The site on the SOS-response transcriptional repressor LexA from Plesiocystis pacifica posed a problem of mixed chemistry. Its largely helical surface set acidic and basic side chains close together around a small hydrophobic patch, so a binder had to cover exposed carbon while finding partners for charges of both signs.

Target sequence: MNAMDQLKQCRPLTARQARVLELIQVMTTERGYPPTRRELRDRLGLKSTTSVQEYLKALQAKGRIQLDAKVGRGIRIMGLLYLEK

Starting antibody Fv: VH: DVQLQESGPSLVKPSQTLSLTCSVTGDSITIGYLSWIRKFPGNRLEYMGYVFLSGFAYYNPSLKSRISITRDTSKNQYYLDLNSVTTEDTATYYCANFSFNYWGQGTLVTVSA VL: DIVLTQSPATLSVTPGNSVSLSCRASQSVSRYLHWYQQKSHESPRLLIKFASQLASGIPSRFSGSGSGTDFTLSINSVETEDFGMYFCQQSYRDPFTFGGGTKLEIK

Predicted structure:
Amino acid sequence: MNAMDQLKQCRPLTARQARVLELIQVMTTERGYPPTRRELRDRLGLKSTTSVQEYLKALQAKGRIQLDAKVGRGIRIMGLLYLEK
Amino acid sequence: DVQLQESGPSLVKPSQTLSLTCSVTGDSITIGYLSWIRKFPGNRLEYMGYVFLSGFAYYNPSLKSRISITRDTSKNQYYLDLNSVTTEDTATYYCANFSFNYWGQGTLVTVSA
Amino acid sequence: DIVLTQSPATLSVTPGNSVSLSCRASQSVSRYLHWYQQKSHESPRLLIKFASQLASGIPSRFSGSGSGTDFTLSINSVETEDFGMYFCQQSYRDPFTFGGGTKLEIK
Repeated sequence: MNAMDQLKQCRPLTARQARVLELIQVMTTERGYPPTRRELRDRLGLKSTTSVQEYLKALQAKGRIQLDAKVGRGIRIMGLLYLEK
Repeated sequence: DVQLQESGPSLVKPSQTLSLTCSVTGDSITIGYLSWIRKFPGNRLEYMGYVFLSGFAYYNPSLKSRISITRDTSKNQYYLDLNSVTTEDTATYYCANFSFNYWGQGTLVTVSA
Repeated sequence: DIVLTQSPATLSVTPGNSVSLSCRASQSVSRYLHWYQQKSHESPRLLIKFASQLASGIPSRFSGSGSGTDFTLSINSVETEDFGMYFCQQSYRDPFTFGGGTKLEIK
């Protein structure tokens, strides 16, 4: 990964992106596994999973998550957010 | 153990701002987000909103123009401000952690002229 | 908003008997339905999370079932400390909402 790609991954999140990331963390902590795209859509009150996927792509591009498209619960957070033990 | 405690005035006049504090003590582990909930006379509960430790907040759309939820992580305190109150805002106000297994004791706020 | 309707509004029971409380959602909330007990002058106490999981420290005489729109809280062999209000709450969609409550009282 070159320096420009690393700089892209350091960029700050928008407020909407930050809400999605923190919700993924909270939902994962509560359940012991990450949410599906449908569960995120419904929690956020969005009309489609396409909107959710746009947030997830942005979070991955900014280095905050990794996505496994072959797994329904394939969201992995790439760093610690503050969590209840 | 985590302990939550609400504090603030018990009486607020109409059109003023209701301001409450939730103080978090005990275990050094902090919570994911803190929620504010209120219980009206007649046992109706309303979820008001939450704030993440990052400072991002979500507000119930029914309150969006009047509500602010903030925090001071260095003091382990969370704040509720509700602007332009009416007598319909008379309720017992609670704070709770994100999984709702810890609640404050609740504080009754009466809005009266 | 998702409306949760609890029934009955009041339930009278003799200690030692068993009861079931109903919560119905206006649209599916999957399993993201939770139950609370609230006694007079106390804060809500989490009993059941995610429809059927017993919360920490809650006696096993409490149980929950259901998914989607229809949920039940069951109390086997009601004890005198169980009297009070019971609320359901959904965490499926923001904003979270609560049911109107069921009052459990001594017969």

Residues are numbered sequentially along each chain. Binder residues carry the prefix HC (heavy chain) or LC (light chain), and unprefixed residues belong to the target. Each trial was compared with the parent sequence, the best design up to that point. All structures and effects on binding were computed, not measured, and reflect how a predictive model judged the interface.

## Trial 1

HC Phe98Tyr and HC Ser99Tyr were combined with LC Ser91Lys and LC Arg93Asp. HC Phe98 had packed against Val26 and Glu30, and LC Arg93 against Asp42, while HC Ser99 grazed Glu30 and LC Ser91 grazed Arg43.

The set amounted to a large downgrade in predicted binding and was discarded. No reliable pose emerged. Placing lysine near Arg43 and aspartate near Asp42 may have created repulsion, although no mutation was tested alone.

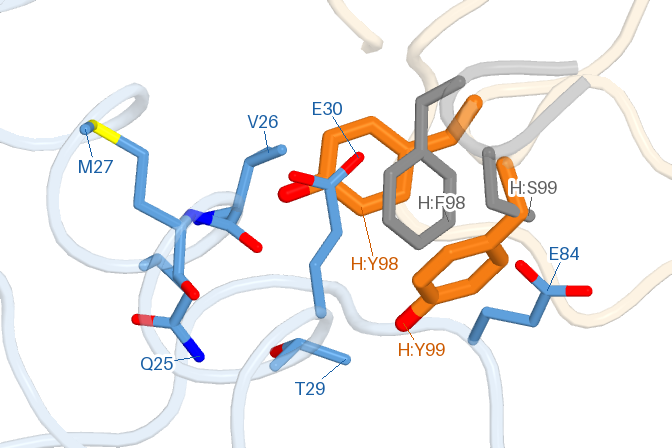
HC Phe98Tyr and HC Ser99Tyr overlaid on the parent pose near Val26 and Glu30, with old side chains gray, new ones orange and target residues blue. These views use one predicted model apiece and draw its polar contacts as dashes; the discussion ignores those that don't recur across predictions.

## Trial 2

LC Tyr32Glu replaced a CDR-L1 residue that hydrogen-bonded to and packed against both Arg31 and Glu39.

Predicted binding after the mutation was about the same, and the parent sequence was kept. The glutamate formed a salt bridge with Arg31 but lost Glu39, and HC Ile31 gained packing against Thr29. The new contacts apparently offset the loss of a ring that could serve both charges.

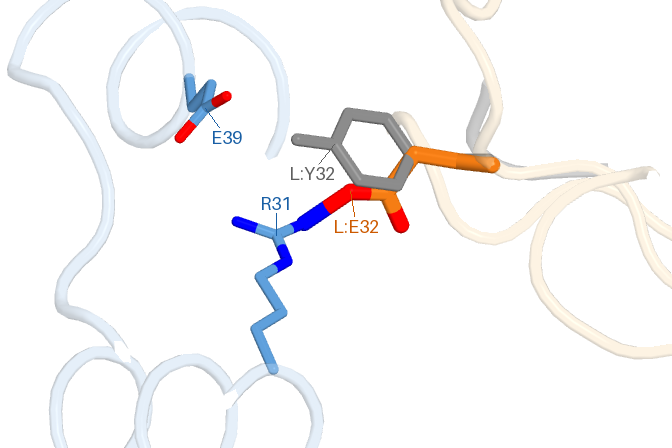
LC Tyr32Glu with target Arg31 and Glu39.

## Trial 3

HC Ser28Arg, HC Ile29Trp, HC Tyr33His and HC Phe98Arg were made together. HC Ser28 had no stable contact, and HC Ile29 only brushed Glu84. HC Tyr33 packed against Val26 and hydrogen-bonded to Arg43, while HC Phe98 lay against Val26 and Glu30.

With these mutations, modelled binding weakened, and they were dropped. The variant could not be placed with confidence. Exchanging two rings on Val26 for more polar groups may have left that hydrophobic residue poorly covered.

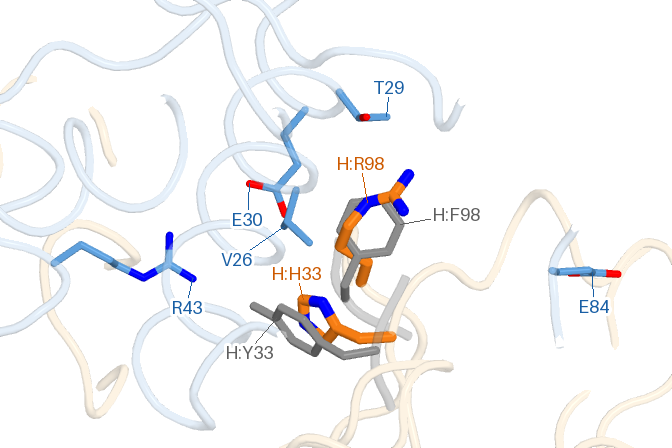
HC Phe98Arg and HC Tyr33His with target Val26, Glu30 and Arg43.

## Trial 4

HC Thr30Val accompanied HC Phe52Arg. The threonine had made marginal contact with Glu84, whereas the CDR-H2 phenylalanine packed against Arg19, Glu22 and Leu23.

In predicted binding, the parent sequence held a large advantage and was retained. The variant's pose was uncertain. Arginine could in principle pair with Glu22, but it would also bring charge against Leu23 and Arg19, making it the likelier cause.

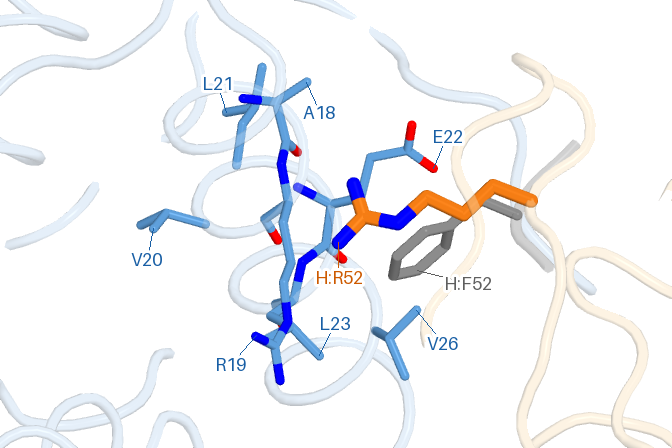
HC Phe52Arg overlaid on the parent pose beside target Arg19, Glu22 and Leu23.

## Trial 5

The mutations were HC Ile31Val, HC Leu53Asn, HC Phe98Val and LC Asp94Glu. HC Ile31 grazed Glu84, HC Leu53 grazed Glu22, and HC Phe98 packed against Val26 and Glu30. LC Asp94, in CDR-L3, formed salt bridges with Arg19 and Arg43, and also met Arg43 through packing and a backbone hydrogen bond.

The variant's computed affinity appeared far lower than that of the parent sequence, which stayed. No dependable pose was found. Glutamate preserved the charge, but its extra length may have misplaced the carboxylate; the other mutations could equally have contributed.

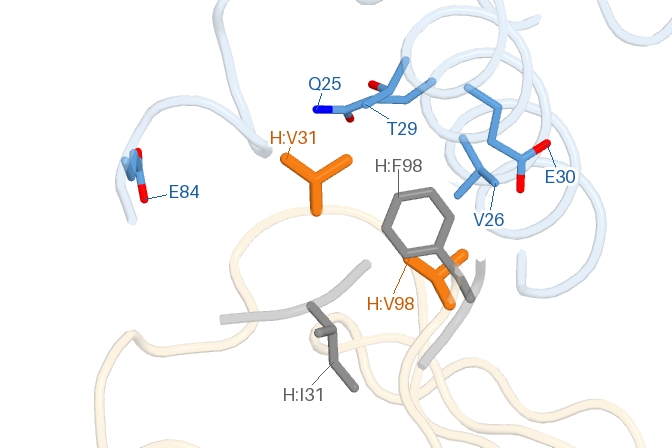
HC Phe98Val and HC Ile31Val with target Val26, Glu30 and Glu84.

## Trial 6

LC Arg93Lys exchanged one basic residue for another at a position that packed against Asp42.

The model suggested little effect on recognition of the target, and the mutation was not adopted. Lysine only brushed Asp42 and Arg43, while HC Ile31 picked up packing against Thr29. The arginine had formed no salt bridge, which may explain why it was dispensable.

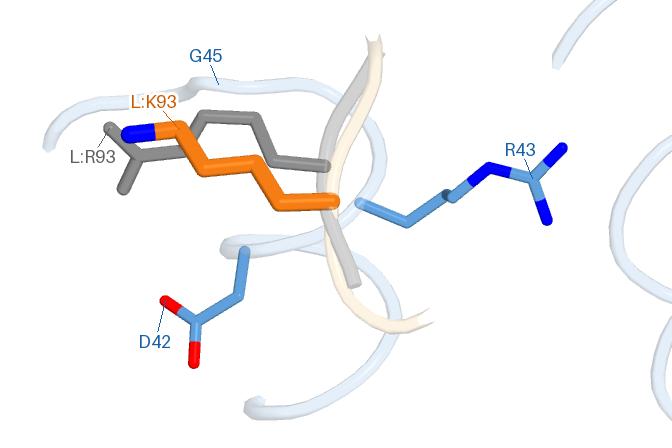
LC Arg93Lys with target Asp42 and Arg43.

## Trial 7

HC Phe52Tyr was paired with LC Asp94Tyr. The phenylalanine had rested on Arg19, Glu22 and Leu23, and the aspartate had bridged Arg19 and Arg43.

The pair represented a major downgrade in expected binding and was set aside. The complex had no well-defined pose. Tyrosine at LC 94 removed the arginines' counter-charge and added bulk, a plausible cause, although the new hydroxyl at HC 52 may also have mattered.

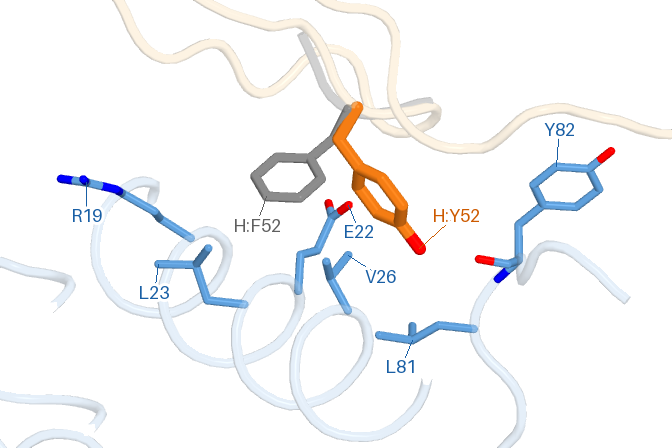
HC Phe52Tyr overlaid on the parent pose near target Arg19, Glu22, Leu23 and Val26.

## Trial 8

HC Ile29Gln and LC Phe96Arg altered a residue at the fringe of Glu84 and a ring that packed against Arg43, respectively.

Computed binding after these mutations was much weaker, so neither was kept. No convincing pose was obtained. An aromatic face is a good partner for a guanidinium group, whereas a second arginine would probably have repelled Arg43.

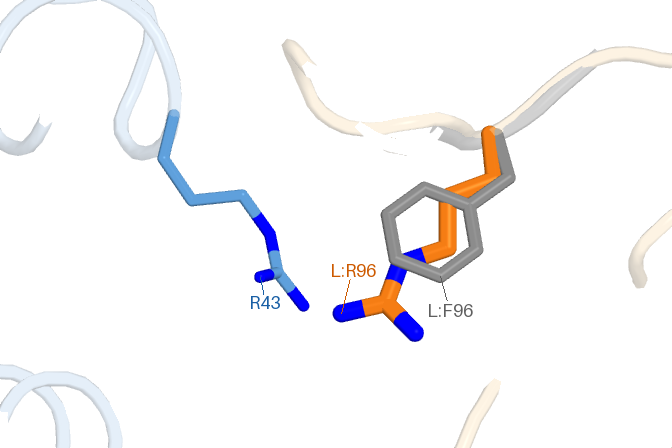
LC Phe96Arg overlaid on the parent pose beside target Arg43.

## Trial 9

LC Asp94Ser, made alone, changed the residue that formed salt bridges with Arg19 and Arg43.

With serine, predicted binding weakened, and the aspartate was retained. The variant lacked a reliable pose, but the effect could be assigned to this position. Together with the glutamate and tyrosine variants, it suggested that the site favored both a negative charge and a short side chain.

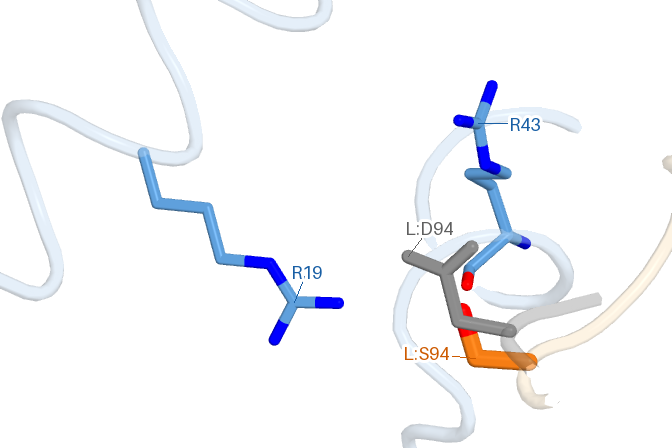
LC Asp94Ser overlaid on the parent pose with target Arg19 and Arg43.

## Trial 10

HC Ile29Thr and HC Tyr33Thr both fell in CDR-H1. The isoleucine had skimmed Glu84, and the tyrosine had packed against Val26 while hydrogen-bonding to Arg43.

The comparison of modelled binding favored the parent sequence, which remained in place. The variant's placement was unresolved. Threonine at HC 33 kept a hydroxyl but, like histidine earlier, probably lacked the reach to span Val26 and Arg43.

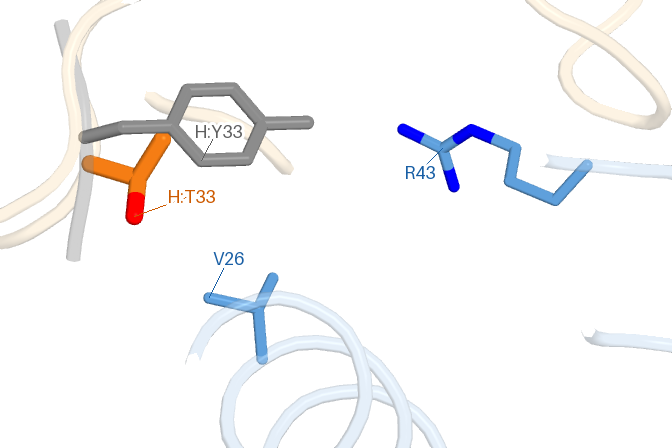
HC Tyr33Thr with target Val26 and Arg43.

## Trial 11

HC Phe98Ser, in CDR-H3, was combined with LC Arg93Trp. The phenylalanine had packed against Val26 and Glu30, and the arginine against Asp42.

The variant's predicted affinity seemed higher, and it became the parent sequence. HC Ser98 only grazed Glu30, while LC Trp93 maintained packing against Asp42. LC Tyr92 gained packing against Glu39, and HC Tyr33 lost its hydrogen bond to Arg43.

These contacts did not clearly explain the gain, and neither mutation could be credited alone. The result did indicate that the ring at HC 98 was not essential, so its loss alone was unlikely to account for the earlier declines.

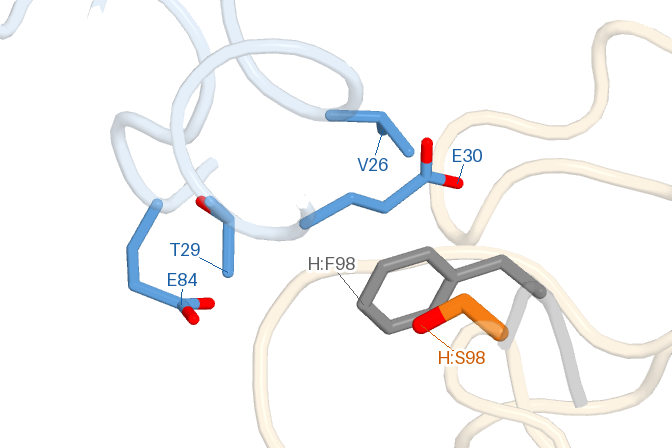
HC Phe98Ser with target Val26, Thr29 and Glu30.

## Trial 12

HC Phe52His, HC Phe56Leu, HC Ser98Asn and LC Phe96Ser were introduced together. In the new parent sequence, HC Phe52 packed against Glu22, Leu23 and Val26, HC Phe56 against Glu22, and LC Phe96 against Arg43. HC Ser98 lay at the edge of Glu30.

The model suggested that the set severely hindered recognition, and it was rejected. No trustworthy pose resulted. Replacing three phenylalanines probably removed too much packing surface, although their separate contributions were unknown.

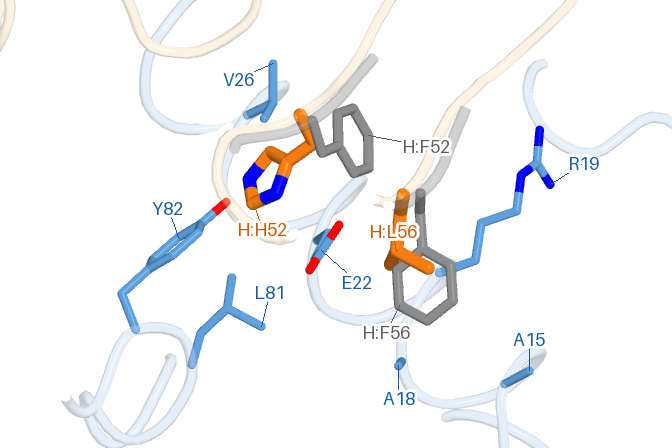
HC Phe52His and HC Phe56Leu overlaid on the parent pose near target Arg19, Glu22 and Val26.

## Trial 13

LC Phe50Gln and LC Tyr92Arg changed two aromatic residues. The first had packed against Arg31; the second had packed against Glu39 and Asp42 and hydrogen-bonded to Asp42.

This was a steep downgrade in predicted binding, and the parent sequence stood. The pose could not be established. Although arginine might have seemed suited to the two acids, flexible polar chains may have substituted poorly for the flat rings.

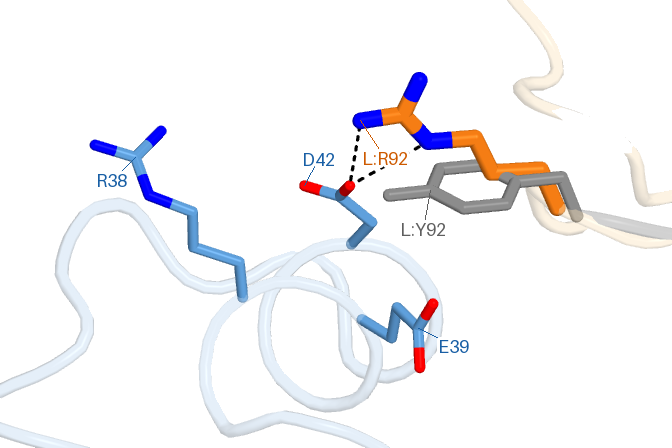
LC Tyr92Arg with target Arg38, Glu39 and Asp42.

## Trial 14

HC Phe56Ser changed a single CDR-H2 residue, which packed against Glu22 and, in the starting design, had lain against Ala15 and Arg19.

Modelled binding after the mutation was far weaker, and the phenylalanine stayed. No credible pose remained. The ring probably covered the aliphatic parts of the charged side chains on this helix, which serine was too small to do.

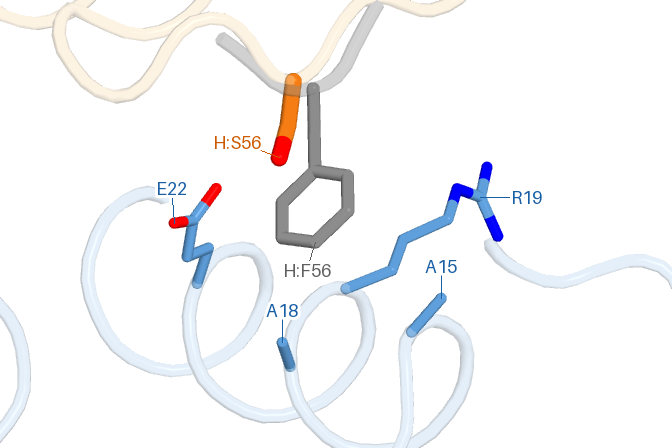
HC Phe56Ser overlaid on the parent pose near target Ala15, Arg19 and Glu22.

## Trial 15

HC Leu53Pro and HC Asn101Ala were combined with LC Gln53Thr and LC Tyr92His. HC Leu53 had brushed Tyr82, and neither HC Asn101 nor LC Gln53 had a persistent target contact. LC Tyr92 packed against Glu39 and Asp42 and hydrogen-bonded to the latter.

With these mutations, predicted binding improved, and all were carried forward. LC His92 preserved the tyrosine's contacts, HC Pro53 grazed Glu84, and the other two positions stayed clear of the target. HC Tyr33 regained its hydrogen bond to Arg43, while HC Ser99 and LC Phe50 gained packing against Glu30.

Histidine, unlike arginine, retained an aromatic ring alongside its hydrogen-bond donor. The gains elsewhere suggested a subtle reseating of the loops, which could not be traced to any one mutation.

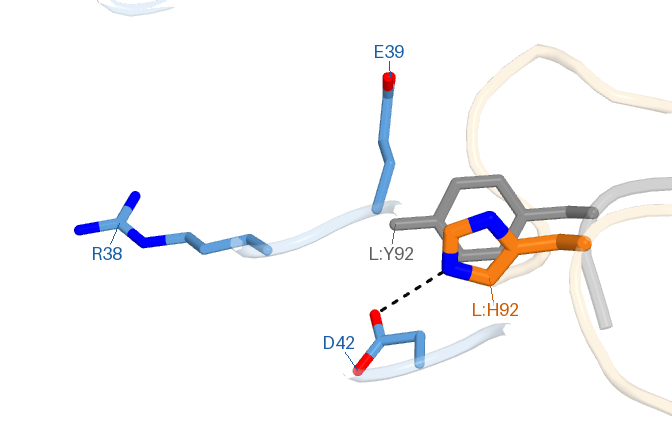
LC Tyr92His with target Arg38, Glu39 and Asp42.

## Trial 16

The mutations were HC Tyr33Arg, HC Ser54Asn, LC Tyr32Val and LC Asp94Leu. HC Tyr33 had linked Val26 and Arg43, and HC Ser54 had hydrogen-bonded to Glu22. LC Tyr32 had engaged Arg31 and Glu39, and LC Asp94 had paired with Arg19 and Arg43.

In computed binding, the advantage lay heavily with the parent sequence, which was kept. The variant found no secure pose. Arg43 would have lost its counter-charge and gained a positive neighbor, while valine at LC 32, unlike the earlier glutamate, offered Arg31 no polar partner.

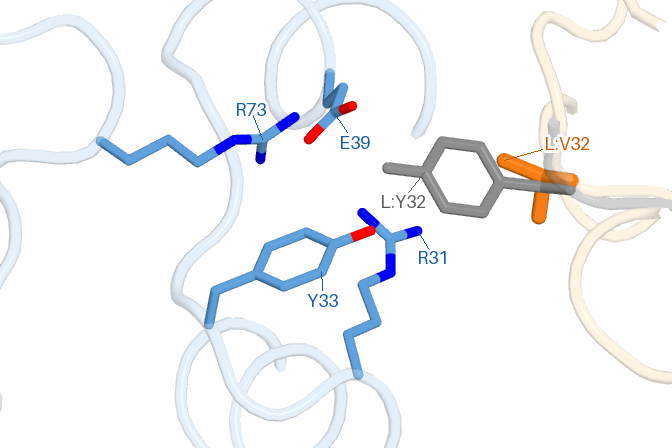
LC Tyr32Val overlaid on the parent pose near target Arg31, Tyr33 and Glu39.

## Trial 17

HC Gly32Ile added a branched side chain at a CDR-H1 position that lightly touched Val26.

The variant's expected affinity appeared much lower, and glycine was retained. Its pose was indeterminate. Although isoleucine matched Val26 chemically, it may have lacked room or disturbed a backbone conformation that positioned HC Tyr33.

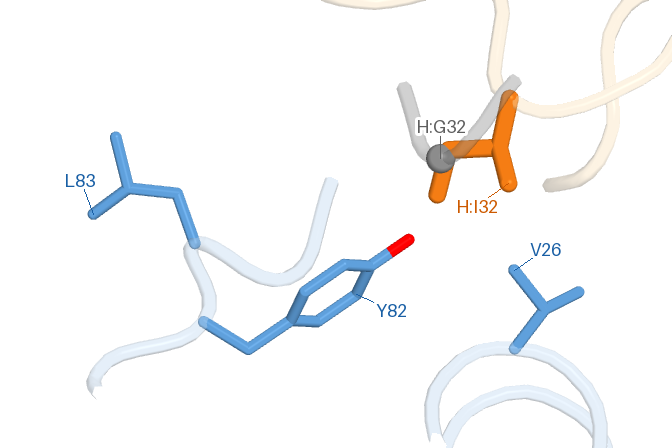
HC Gly32Ile with target Val26, Tyr82 and Leu83.

## Trial 18

HC Phe100Leu altered a CDR-H3 residue that had no lasting contact with the target.

The model suggested that the mutation enhanced recognition, and it was adopted. Leucine made no stable target contact either, so direct interactions did not explain the gain. An indirect effect on loop shape or on packing between the two chains was possible.

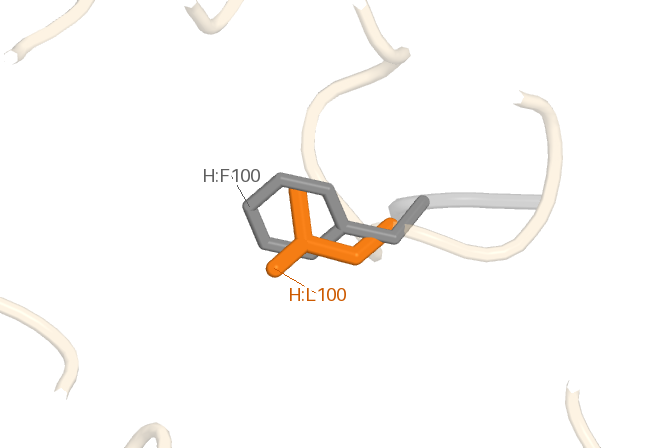
HC Phe100Leu, with no target residue close enough to be drawn.

## Resulting design and site preferences

The variant from trial 18 was the best overall, with a confidently modelled interface and far better predicted binding than the starting design. It carried HC Leu53Pro, HC Phe98Ser, HC Phe100Leu and HC Asn101Ala, together with LC Gln53Thr, LC Tyr92His and LC Arg93Trp.

Final sequence: VH: DVQLQESGPSLVKPSQTLSLTCSVTGDSITIGYLSWIRKFPGNRLEYMGYVFPSGFAYYNPSLKSRISITRDTSKNQYYLDLNSVTTEDTATYYCANSSLAYWGQGTLVTVSA VL: DIVLTQSPATLSVTPGNSVSLSCRASQSVSRYLHWYQQKSHESPRLLIKFASTLASGIPSRFSGSGSGTDFTLSINSVETEDFGMYFCQQSHWDPFTFGGGTKLEIK

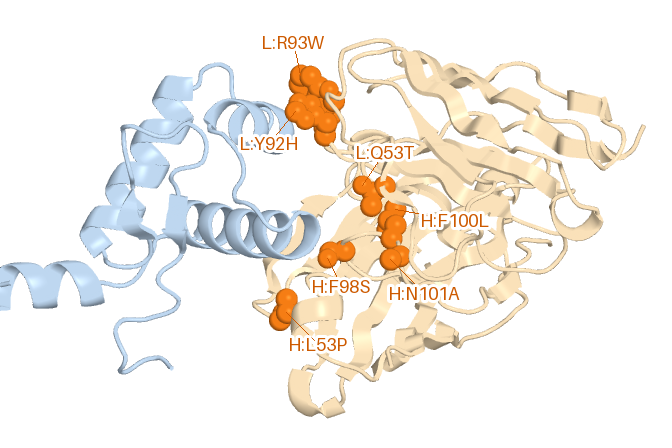
The final complex, with the target pale blue, the binder pale orange and side chains that differ from the start shown as orange spheres.

The predictions favored aromatic cover over both the hydrophobic patch and the charged side chains around it. In the final model, HC Phe52 lay on Glu22 and Leu23, HC Phe56 on Arg19, LC Phe50 on Arg31 and LC Trp93 on Asp42. Arg43 was held by a salt bridge from LC Asp94, packing from LC Phe96 and a hydrogen bond from HC Tyr33, which also covered Val26.

The target's acids were met by hydrogen-bond donors: HC Ser54 at Glu22, HC Ser98 and the HC Ser99 backbone at Glu30, and LC His92 at Asp42. LC Tyr32 hydrogen-bonded to Arg31, Tyr33 and Glu39, although glutamate had served about as well in its place. HC Ile29 added packing against Thr29.

Single mutations gave the clearest support for a short acid at LC 94, a large ring at HC 56, glycine at HC 32 and leucine over phenylalanine at HC 100. Less directly, combined mutations argued against placing positive charge near Arg19 or Arg43, or trading the rings at HC 33, HC 52, LC 50 and LC 96 for smaller or charged or more polar side chains.